# Side-chain edits to a minibinder for a bacterial ACT domain-containing protein

The target was a bacterial ACT domain-containing protein.

Target sequence: MKDQVFRIEYYVTVADDRPGVGADLGKRLKDEGVNLLALSSFPLTAGRTQVDLVPEHPEQFTKAARKLNLVVGEPKIAFLIQGTDRPGAMGEVMSRLGAANVNVRATLGVCAGGNRYGGIVWVSQQDVELASRALGATSMTAHHV

Starting binder sequence: MVIEVDLEASSDAALLAAIQDVIRKVGKPLKRVIVKDLDDDDEDAVSYVLDPEMISNGGNILGLPISSEGSRLRVTFEFED

Modelled complex:
Amino acid sequence: MKDQVFRIEYYVTVADDRPGVGADLGKRLKDEGVNLLALSSFPLTAGRTQVDLVPEHPEQFTKAARKLNLVVGEPKIAFLIQGTDRPGAMGEVMSRLGAANVNVRATLGVCAGGNRYGGIVWVSQQDVELASRALGATSMTAHHV
Amino acid sequence: MVIEVDLEASSDAALLAAIQDVIRKVGKPLKRVIVKDLDDDDEDAVSYVLDPEMISNGGNILGLPISSEGSRLRVTFEFED
Repeated sequence: MKDQVFRIEYYVTVADDRPGVGADLGKRLKDEGVNLLALSSFPLTAGRTQVDLVPEHPEQFTKAARKLNLVVGEPKIAFLIQGTDRPGAMGEVMSRLGAANVNVRATLGVCAGGNRYGGIVWVSQQDVELASRALGATSMTAHHV
Repeated sequence: MVIEVDLEASSDAALLAAIQDVIRKVGKPLKRVIVKDLDDDDEDAVSYVLDPEMISNGGNILGLPISSEGSRLRVTFEFED
């Protein structure tokens, strides 16, 4: 596959669905020197928001979260995709997962400028090893881009 | 040793107080506490992790799945043997 696919850890937390909460979280993590590869949020019921955090360095992130009294879930696995921005890029990823009978829970693909794109695929945690093989995923910490 | 308690809470303070009460009664060193939202039926439902330092500090805890309308929670305590 032309794209690089990385197996990444992400952490879930719950925030109030109100203005400024995301900025406050971002500032607290920045002050601890935490870099996020991705951040996404999805509304929940009762004025809550699920926030998914993909740290560049999970060990640094978990230490920072403890210092900040930020409760996060046990780490989950997702797949970060990086490649040349082109027609059908994410389609190839989805086709490989479909052929492997992987249960895809969510996808995101974005252009990154400079003729590049990035994406994230969330799978059922039962399917992580199957998805990893189907995509040829590697560890993010073992490679430089 | 593992202890599991189902409870309701409508604030972070109420949950924290209940957690601290269990820890005190058991009296063993704590490894961690796991909180699950019982109303989340997802097979990949999140297990929220609190370490002993977060619990002993007593400050504002962020990130818990608590609704002011009340949340039903499964709290799992992992103690040292």

All structures and outcomes here were computed rather than measured, and real binding may differ.

## The strand pairing and its neighbouring loops

The first variant was D42S + V49L + P65Q. Binder D42 formed a salt bridge with target R105, V49 paired backbones with target V72 and lay against E74, and the P65 backbone hydrogen-bonded to target R48. The predicted interaction was far weaker than the starting design's. No reliable binding arrangement emerged, leaving the cause unclear.

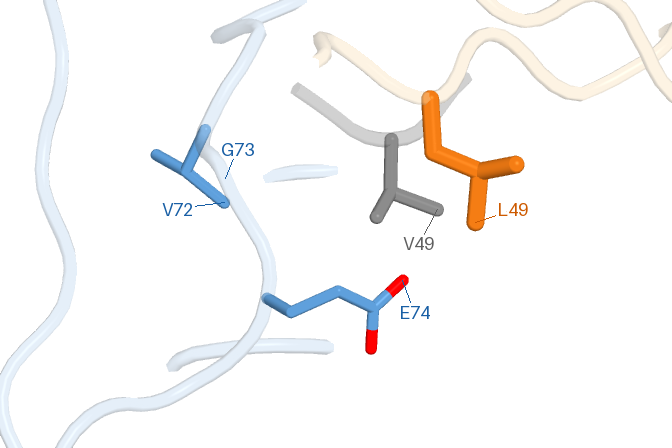
V49L beside target V72, G73 and E74, with the old side chain gray, the new one orange and target residues blue. Only one of the repeated predictions is pictured each time, with dashes for its possible hydrogen bonds; a bond that most other predictions lack is treated as absent in the text.

In M54L + E69D, binder M54 had rested on target R66, while E69 grazed target A46. Predicted binding suffered. L54 contacted target N69 and V71 instead, and target R48 exchanged its bonds with binder D37 and P65 for one with I66. The branched leucine may have seated the binder differently.

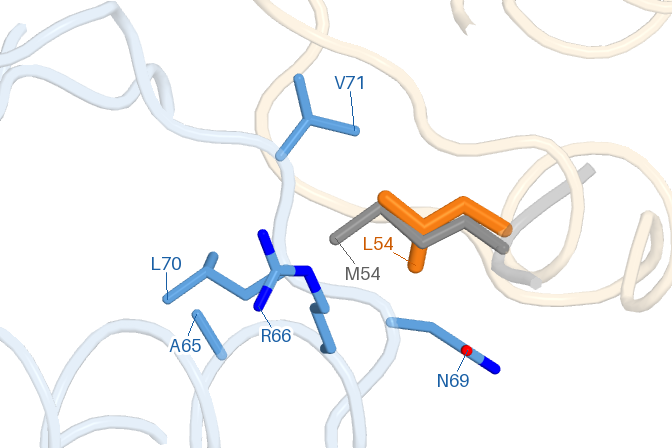
M54L near target R66, N69 and V71.

L62G + I66V shortened two loop residues. L62 had made backbone hydrogen bonds with target N69 and V71 and leaned on L70, while I66 skimmed target R48. This variant was predicted to engage the target more strongly and became the best design so far. G62 kept both backbone bonds and V66 its faint contact, suggesting that leucine's bulk was unnecessary.

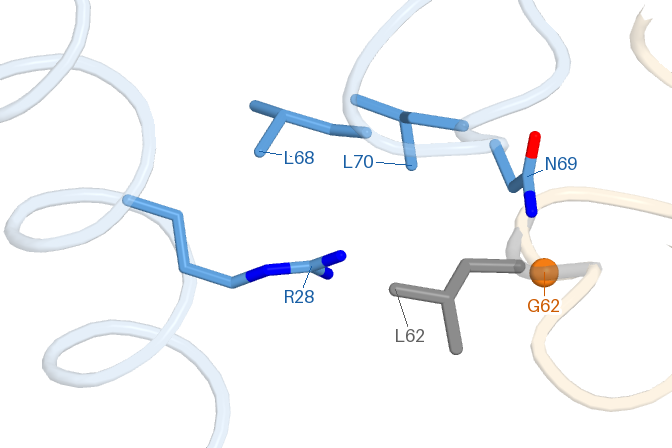
L62G near target L68, N69 and L70.

Next came I34A + I61V + G63L + L64I. Binder I34 brushed target E74, I61 and L64 lay against target V71, and G63 paired backbones with target V14. The modelled interaction lost much of its strength. No dependable complex was predicted, perhaps because the reshaped loop no longer fitted around target V71.

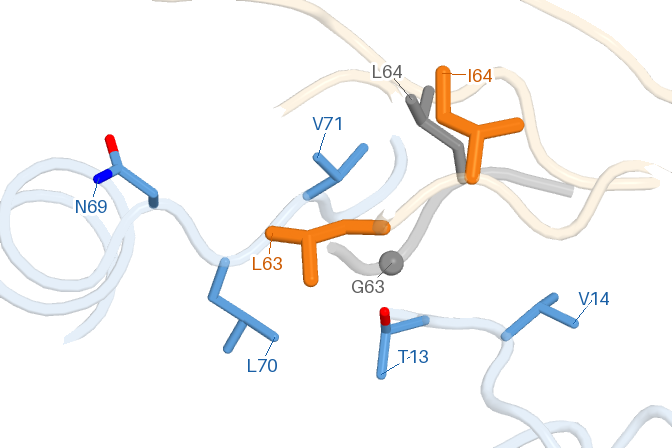
G63L and L64I near target V14 and V71.

E43D + Y48F + V49E + G63D changed E43, which hydrogen-bonded to target S124, Y48, which covered target V14 and V71, and the backbone-pairing V49 and G63. Predicted binding suffered greatly, again without a credible complex. A glutamate at position 49 could have repelled target E74, although that edit was not isolated.

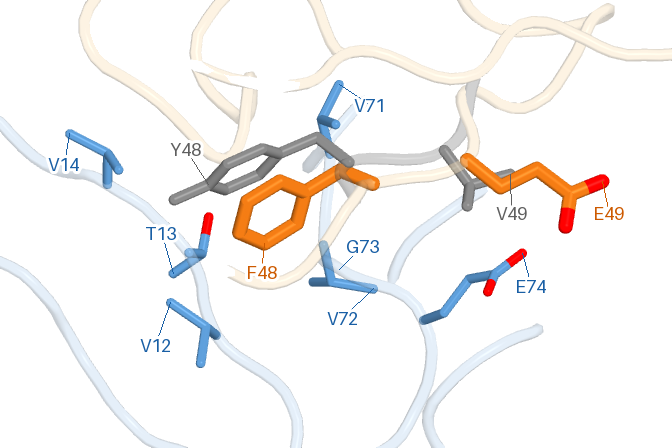
Y48F and V49E, laid onto the earlier design's pose, near target V14, V71 and E74.

## The charged and polar edges

In R32K + D51Y + S68E, binder R32 had formed a salt bridge with target E74 and D51 another with target R66, while S68 had no stable partner. The variant was expected to bind more strongly and became the best design so far. K32 only grazed target E74, and E68 remained free. However, Y51 lay against target R66, binder E53 took over that salt bridge, and Y48 reached target V12. Arginine can accommodate both an aromatic ring and a carboxylate, which may explain the gain.

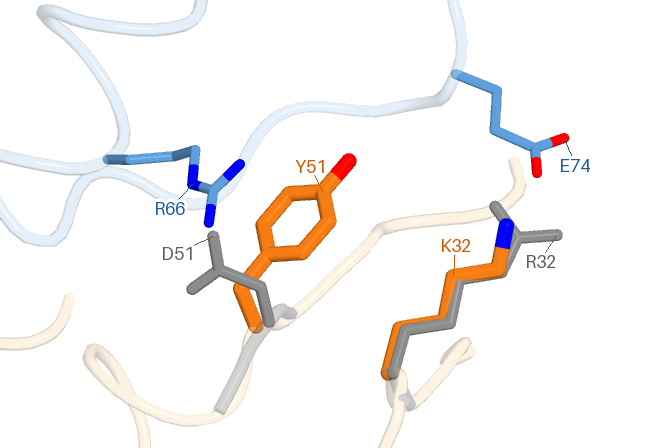
D51Y and R32K with target R66 and E74.

D44E + A45N + I61K followed. D44 had bonded to target K76, R105 and Q125, A45 had no steady contact, and I61 touched target V71. The predicted interaction weakened sharply. E44 lost the salt bridge to target R105, N45 skimmed K76, and K61 moved to target N69, displacing binder G62 as its backbone partner. Lysine was probably a poor substitute beside a hydrophobic valine.

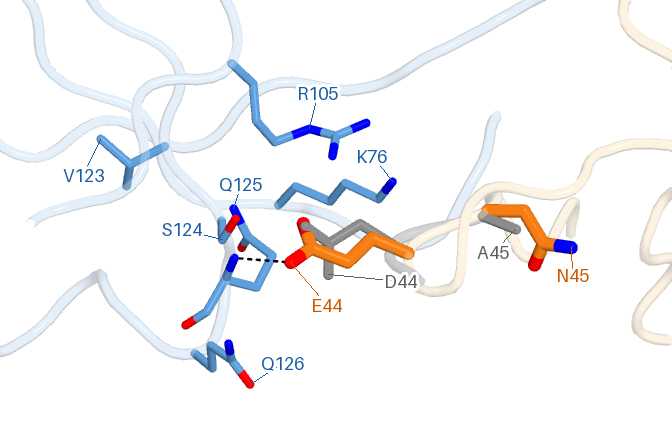
D44E and A45N near target K76, R105 and Q125.

For D41E + S67V, D41 had no lasting contact and S67 lightly touched target A46 and R48. Computed binding fell steeply. Neither new residue held a contact, while binder Y48 lost target V12, and both M54 and G62 lost contacts with target V71. Local contacts did not explain these distant changes.

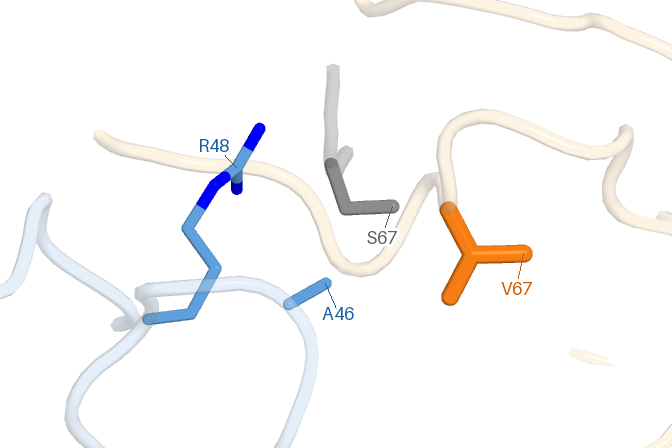
S67V near target A46 and R48.

## The contacts around target V14 and V71

G63K + E69L replaced the glycine paired with target V14 and a glutamate now resting on target A46. The variant was predicted to engage the target far less strongly. K63 lost the backbone pairing, L69 found no partner, and binder M54, I61 and G62 all lost contacts with target V71. There may have been no room for a side chain at position 63.

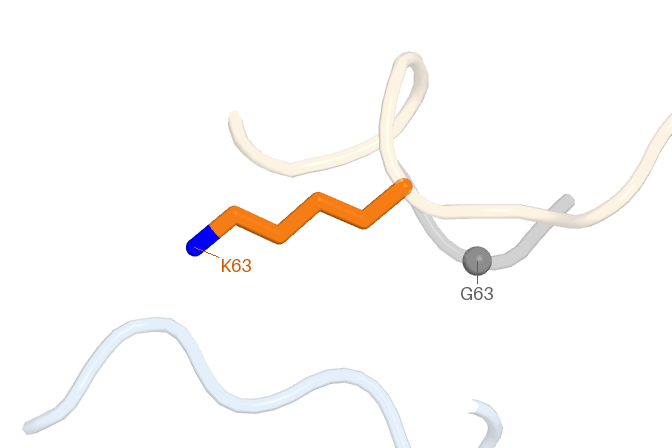
G63K, with the old binder laid onto the new pose.

In E43V + Y48F + M54S, E43 had bonded to target S124, Y48 had covered target V12, V14 and V71, and M54 had spanned target R66, N69 and V71. The modelled interaction was much weaker. F48 kept the ring's contacts, but V43 lost the hydrogen bond and S54 only brushed target R66 and N69. Serine was probably too short to replace methionine's packing.

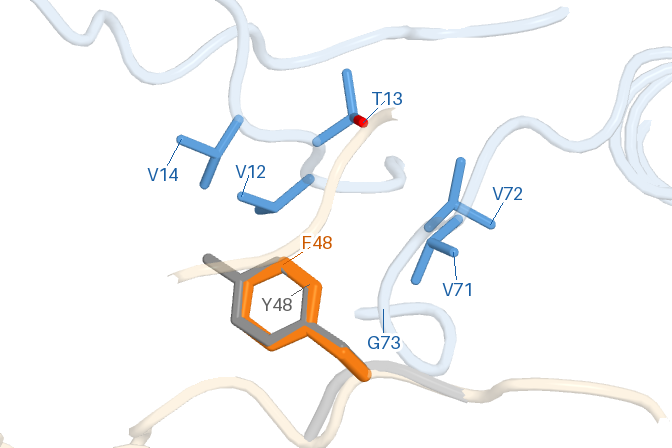
Y48F near target V12, V14 and V71.

## The acidic loop and the adjoining strand

D44P + Y51K altered the aspartate bonded to target K76, R105 and Q125 and the tyrosine on target R66. Predicted binding suffered badly. P44 retained its backbone bond to target K76 but lost the salt bridge and the hydrogen bond to Q125. K51 put a positive charge beside target R66, where repulsion was likely.

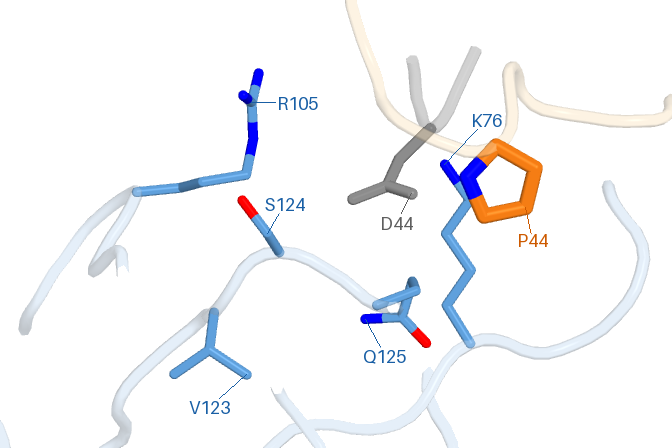
D44P near target K76, R105 and Q125.

With E43L + S47D, the original partners were target S124 for E43 and target E74 for S47, through both backbone pairing and packing. The expected engagement was far weaker. L43 made no steady contact, D47 kept only the backbone pairing, and binder Y48 lost target V12. An aspartate beside target E74 was plausibly unfavourable.

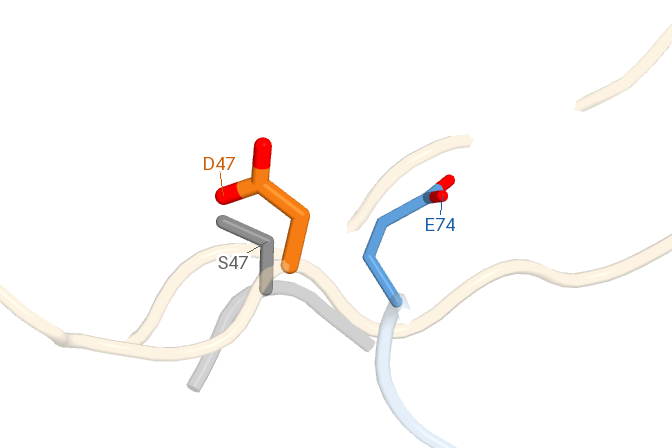
S47D beside target E74.

V49Y + M54W enlarged V49, which met target V72 and E74, and M54, which met target R66, N69 and V71. The predicted interaction lost a great deal of strength. No trustworthy arrangement emerged, and either ring could have crowded the interface.

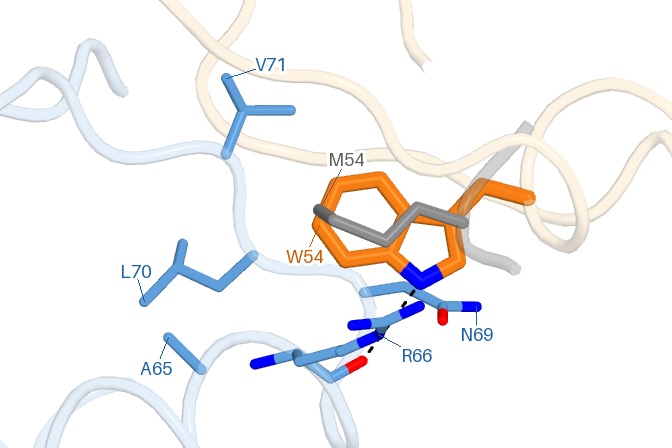
M54W near target R66, N69 and V71.

I34G + V49L + M54K + L64V changed those two positions along with I34, which grazed target E74, and L64, which touched target V71 and bonded to R48. Modelled binding dropped severely. G34 and V64 had no stable contacts, L49 kept only its backbone pairing, and K54 touched target N69 and bonded to the K67 backbone. Binder V46 and Y48 both left target V12, suggesting a broad loss of hydrophobic packing.

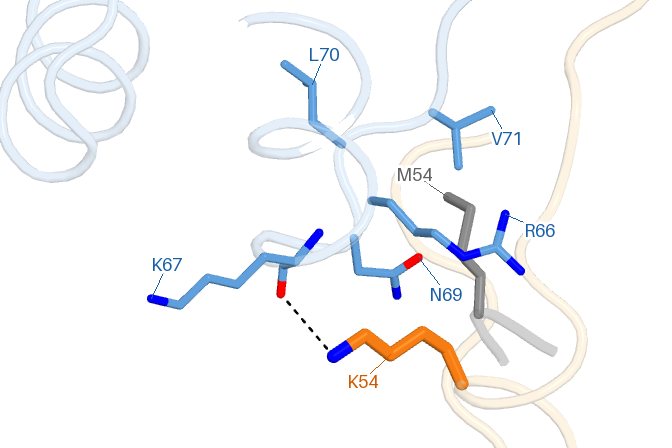
M54K near target R66, K67, N69 and V71.

## Peripheral loops and the short helix

In D42E + I61L + S67E + E69S, D42 had paired with target R105, I61 had touched target V71, S67 had skimmed target A46 and R48, and E69 had rested on A46. The variant was predicted to bind less strongly. E42 and S69 lost their partners, and L61 shifted to target N69. A hydrogen bond from E67 to target T45 and a salt bridge from K32 to target E74 apparently did not compensate.

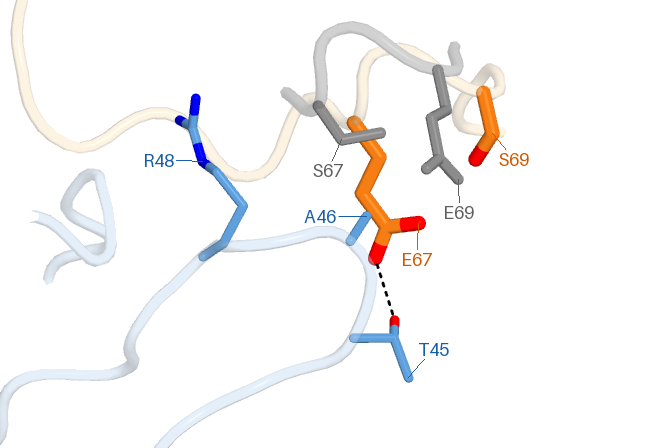
S67E and E69S near target T45, A46 and R48.

Y48F + L50M + E53Q + G59S involved Y48 on target V12, V14 and V71, L50 on V71, the salt bridge from E53 to target R66, and the unengaged G59. The computed interaction weakened. F48 and M50 preserved the packing, F48 also reached target T13, and S59 brushed target N69. Neutral Q53 lost the salt bridge, a plausible cause of the decline.

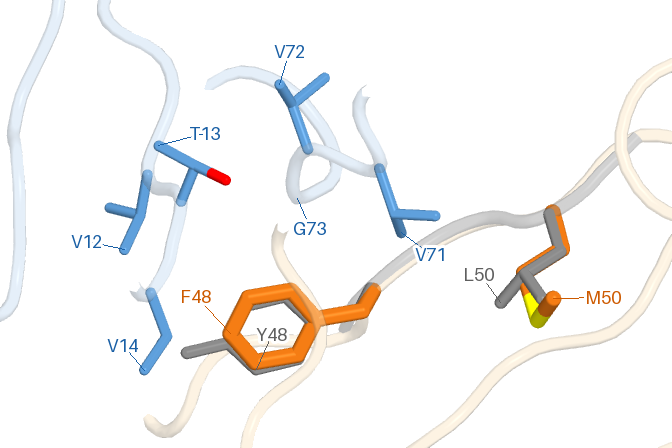
Y48F and L50M near target V12, T13, V14 and V71.

In I34L + E43P + A45P + G62S, I34 had grazed target E74, E43 had bonded to target S124, A45 had been free, and G62 had paired with target N69 and V71. Predicted binding improved, making this the best design so far. L34 and S62 kept the earlier contacts, P43 lay against target R105, and P45 skimmed target K76. Binder K32 gained a salt bridge with target E74, and N57 a hydrogen bond with target N69. The prolines may have stiffened their loop in a suitable shape, although no edit was tested alone.

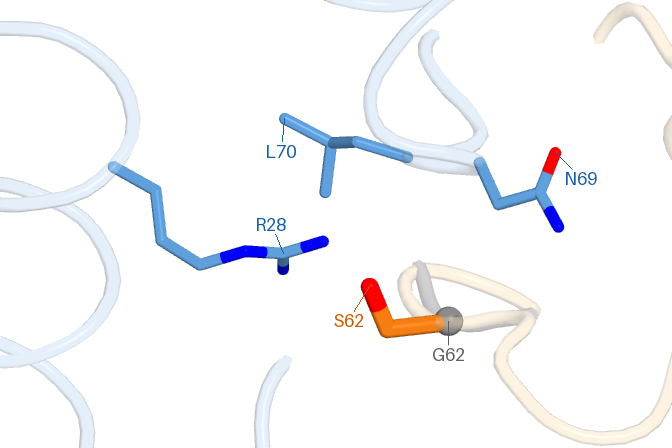
G62S near target R28, N69 and L70.

E53A + G63L replaced the glutamate paired with target R66 and the glycine paired with target V14. The variant was expected to engage the target much less strongly. A53 had no partner. L63 touched target V14, A15, D16 and R48, but its backbone pairing disappeared, as did that of binder S62 with target V71. The extra packing seemed a poor exchange for the lost bonds.

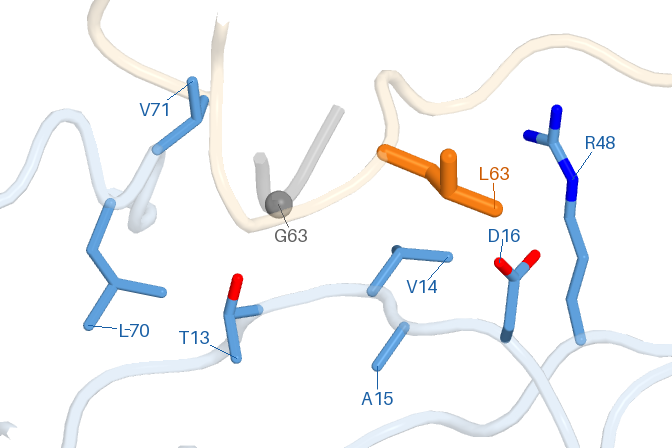
G63L near target V14, A15, D16 and R48.

## What the predictions favoured

The best design overall carried R32K + I34L + E43P + A45P + D51Y + L62S + I66V + S68E. It had a confidently modelled interface and was predicted to bind far better than the starting design.

Final binder sequence: MVIEVDLEASSDAALLAAIQDVIRKVGKPLKKVLVKDLDDDDPDPVSYVLYPEMISNGGNISGLPVSEEGSRLRVTFEFED

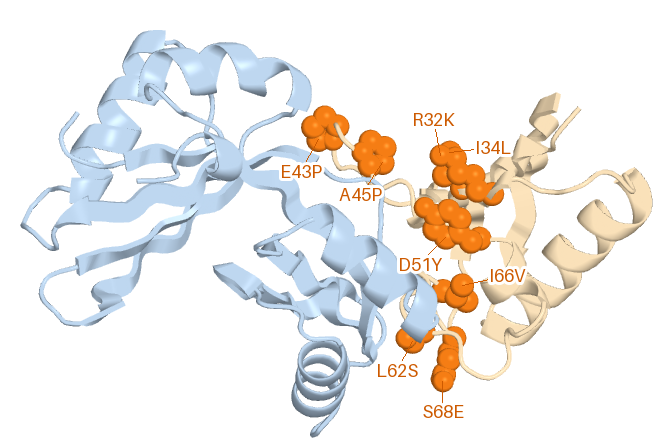
The final complex, with the target pale blue, the binder pale orange and side chains that differ from the start as orange spheres.

The predictions favoured backbone hydrogen bonds from binder S47 and V49 to target E74 and V72, and from S62 and G63 to target N69, V71 and V14. Small residues suited position 62, while every variant replacing G63 or V49 fared far worse. Binder V46, Y48, L50, M54, I61 and L64 covered the hydrophobic patch of target V12, V14 and V71, and no variant altering them brought an improvement.

At the edges, the favoured arrangement placed an aromatic residue at 51 and an acid at 53 against target R66, a positive residue at 32 near target E74, and aspartate at 44, flanked by prolines, near target K76 and Q125. Since edits always came in groups, these preferences remained inferences. The predictions argued against like charges beside target R66 or E74, larger residues at binder position 49, substitutes for M54, and any side chain at position 63.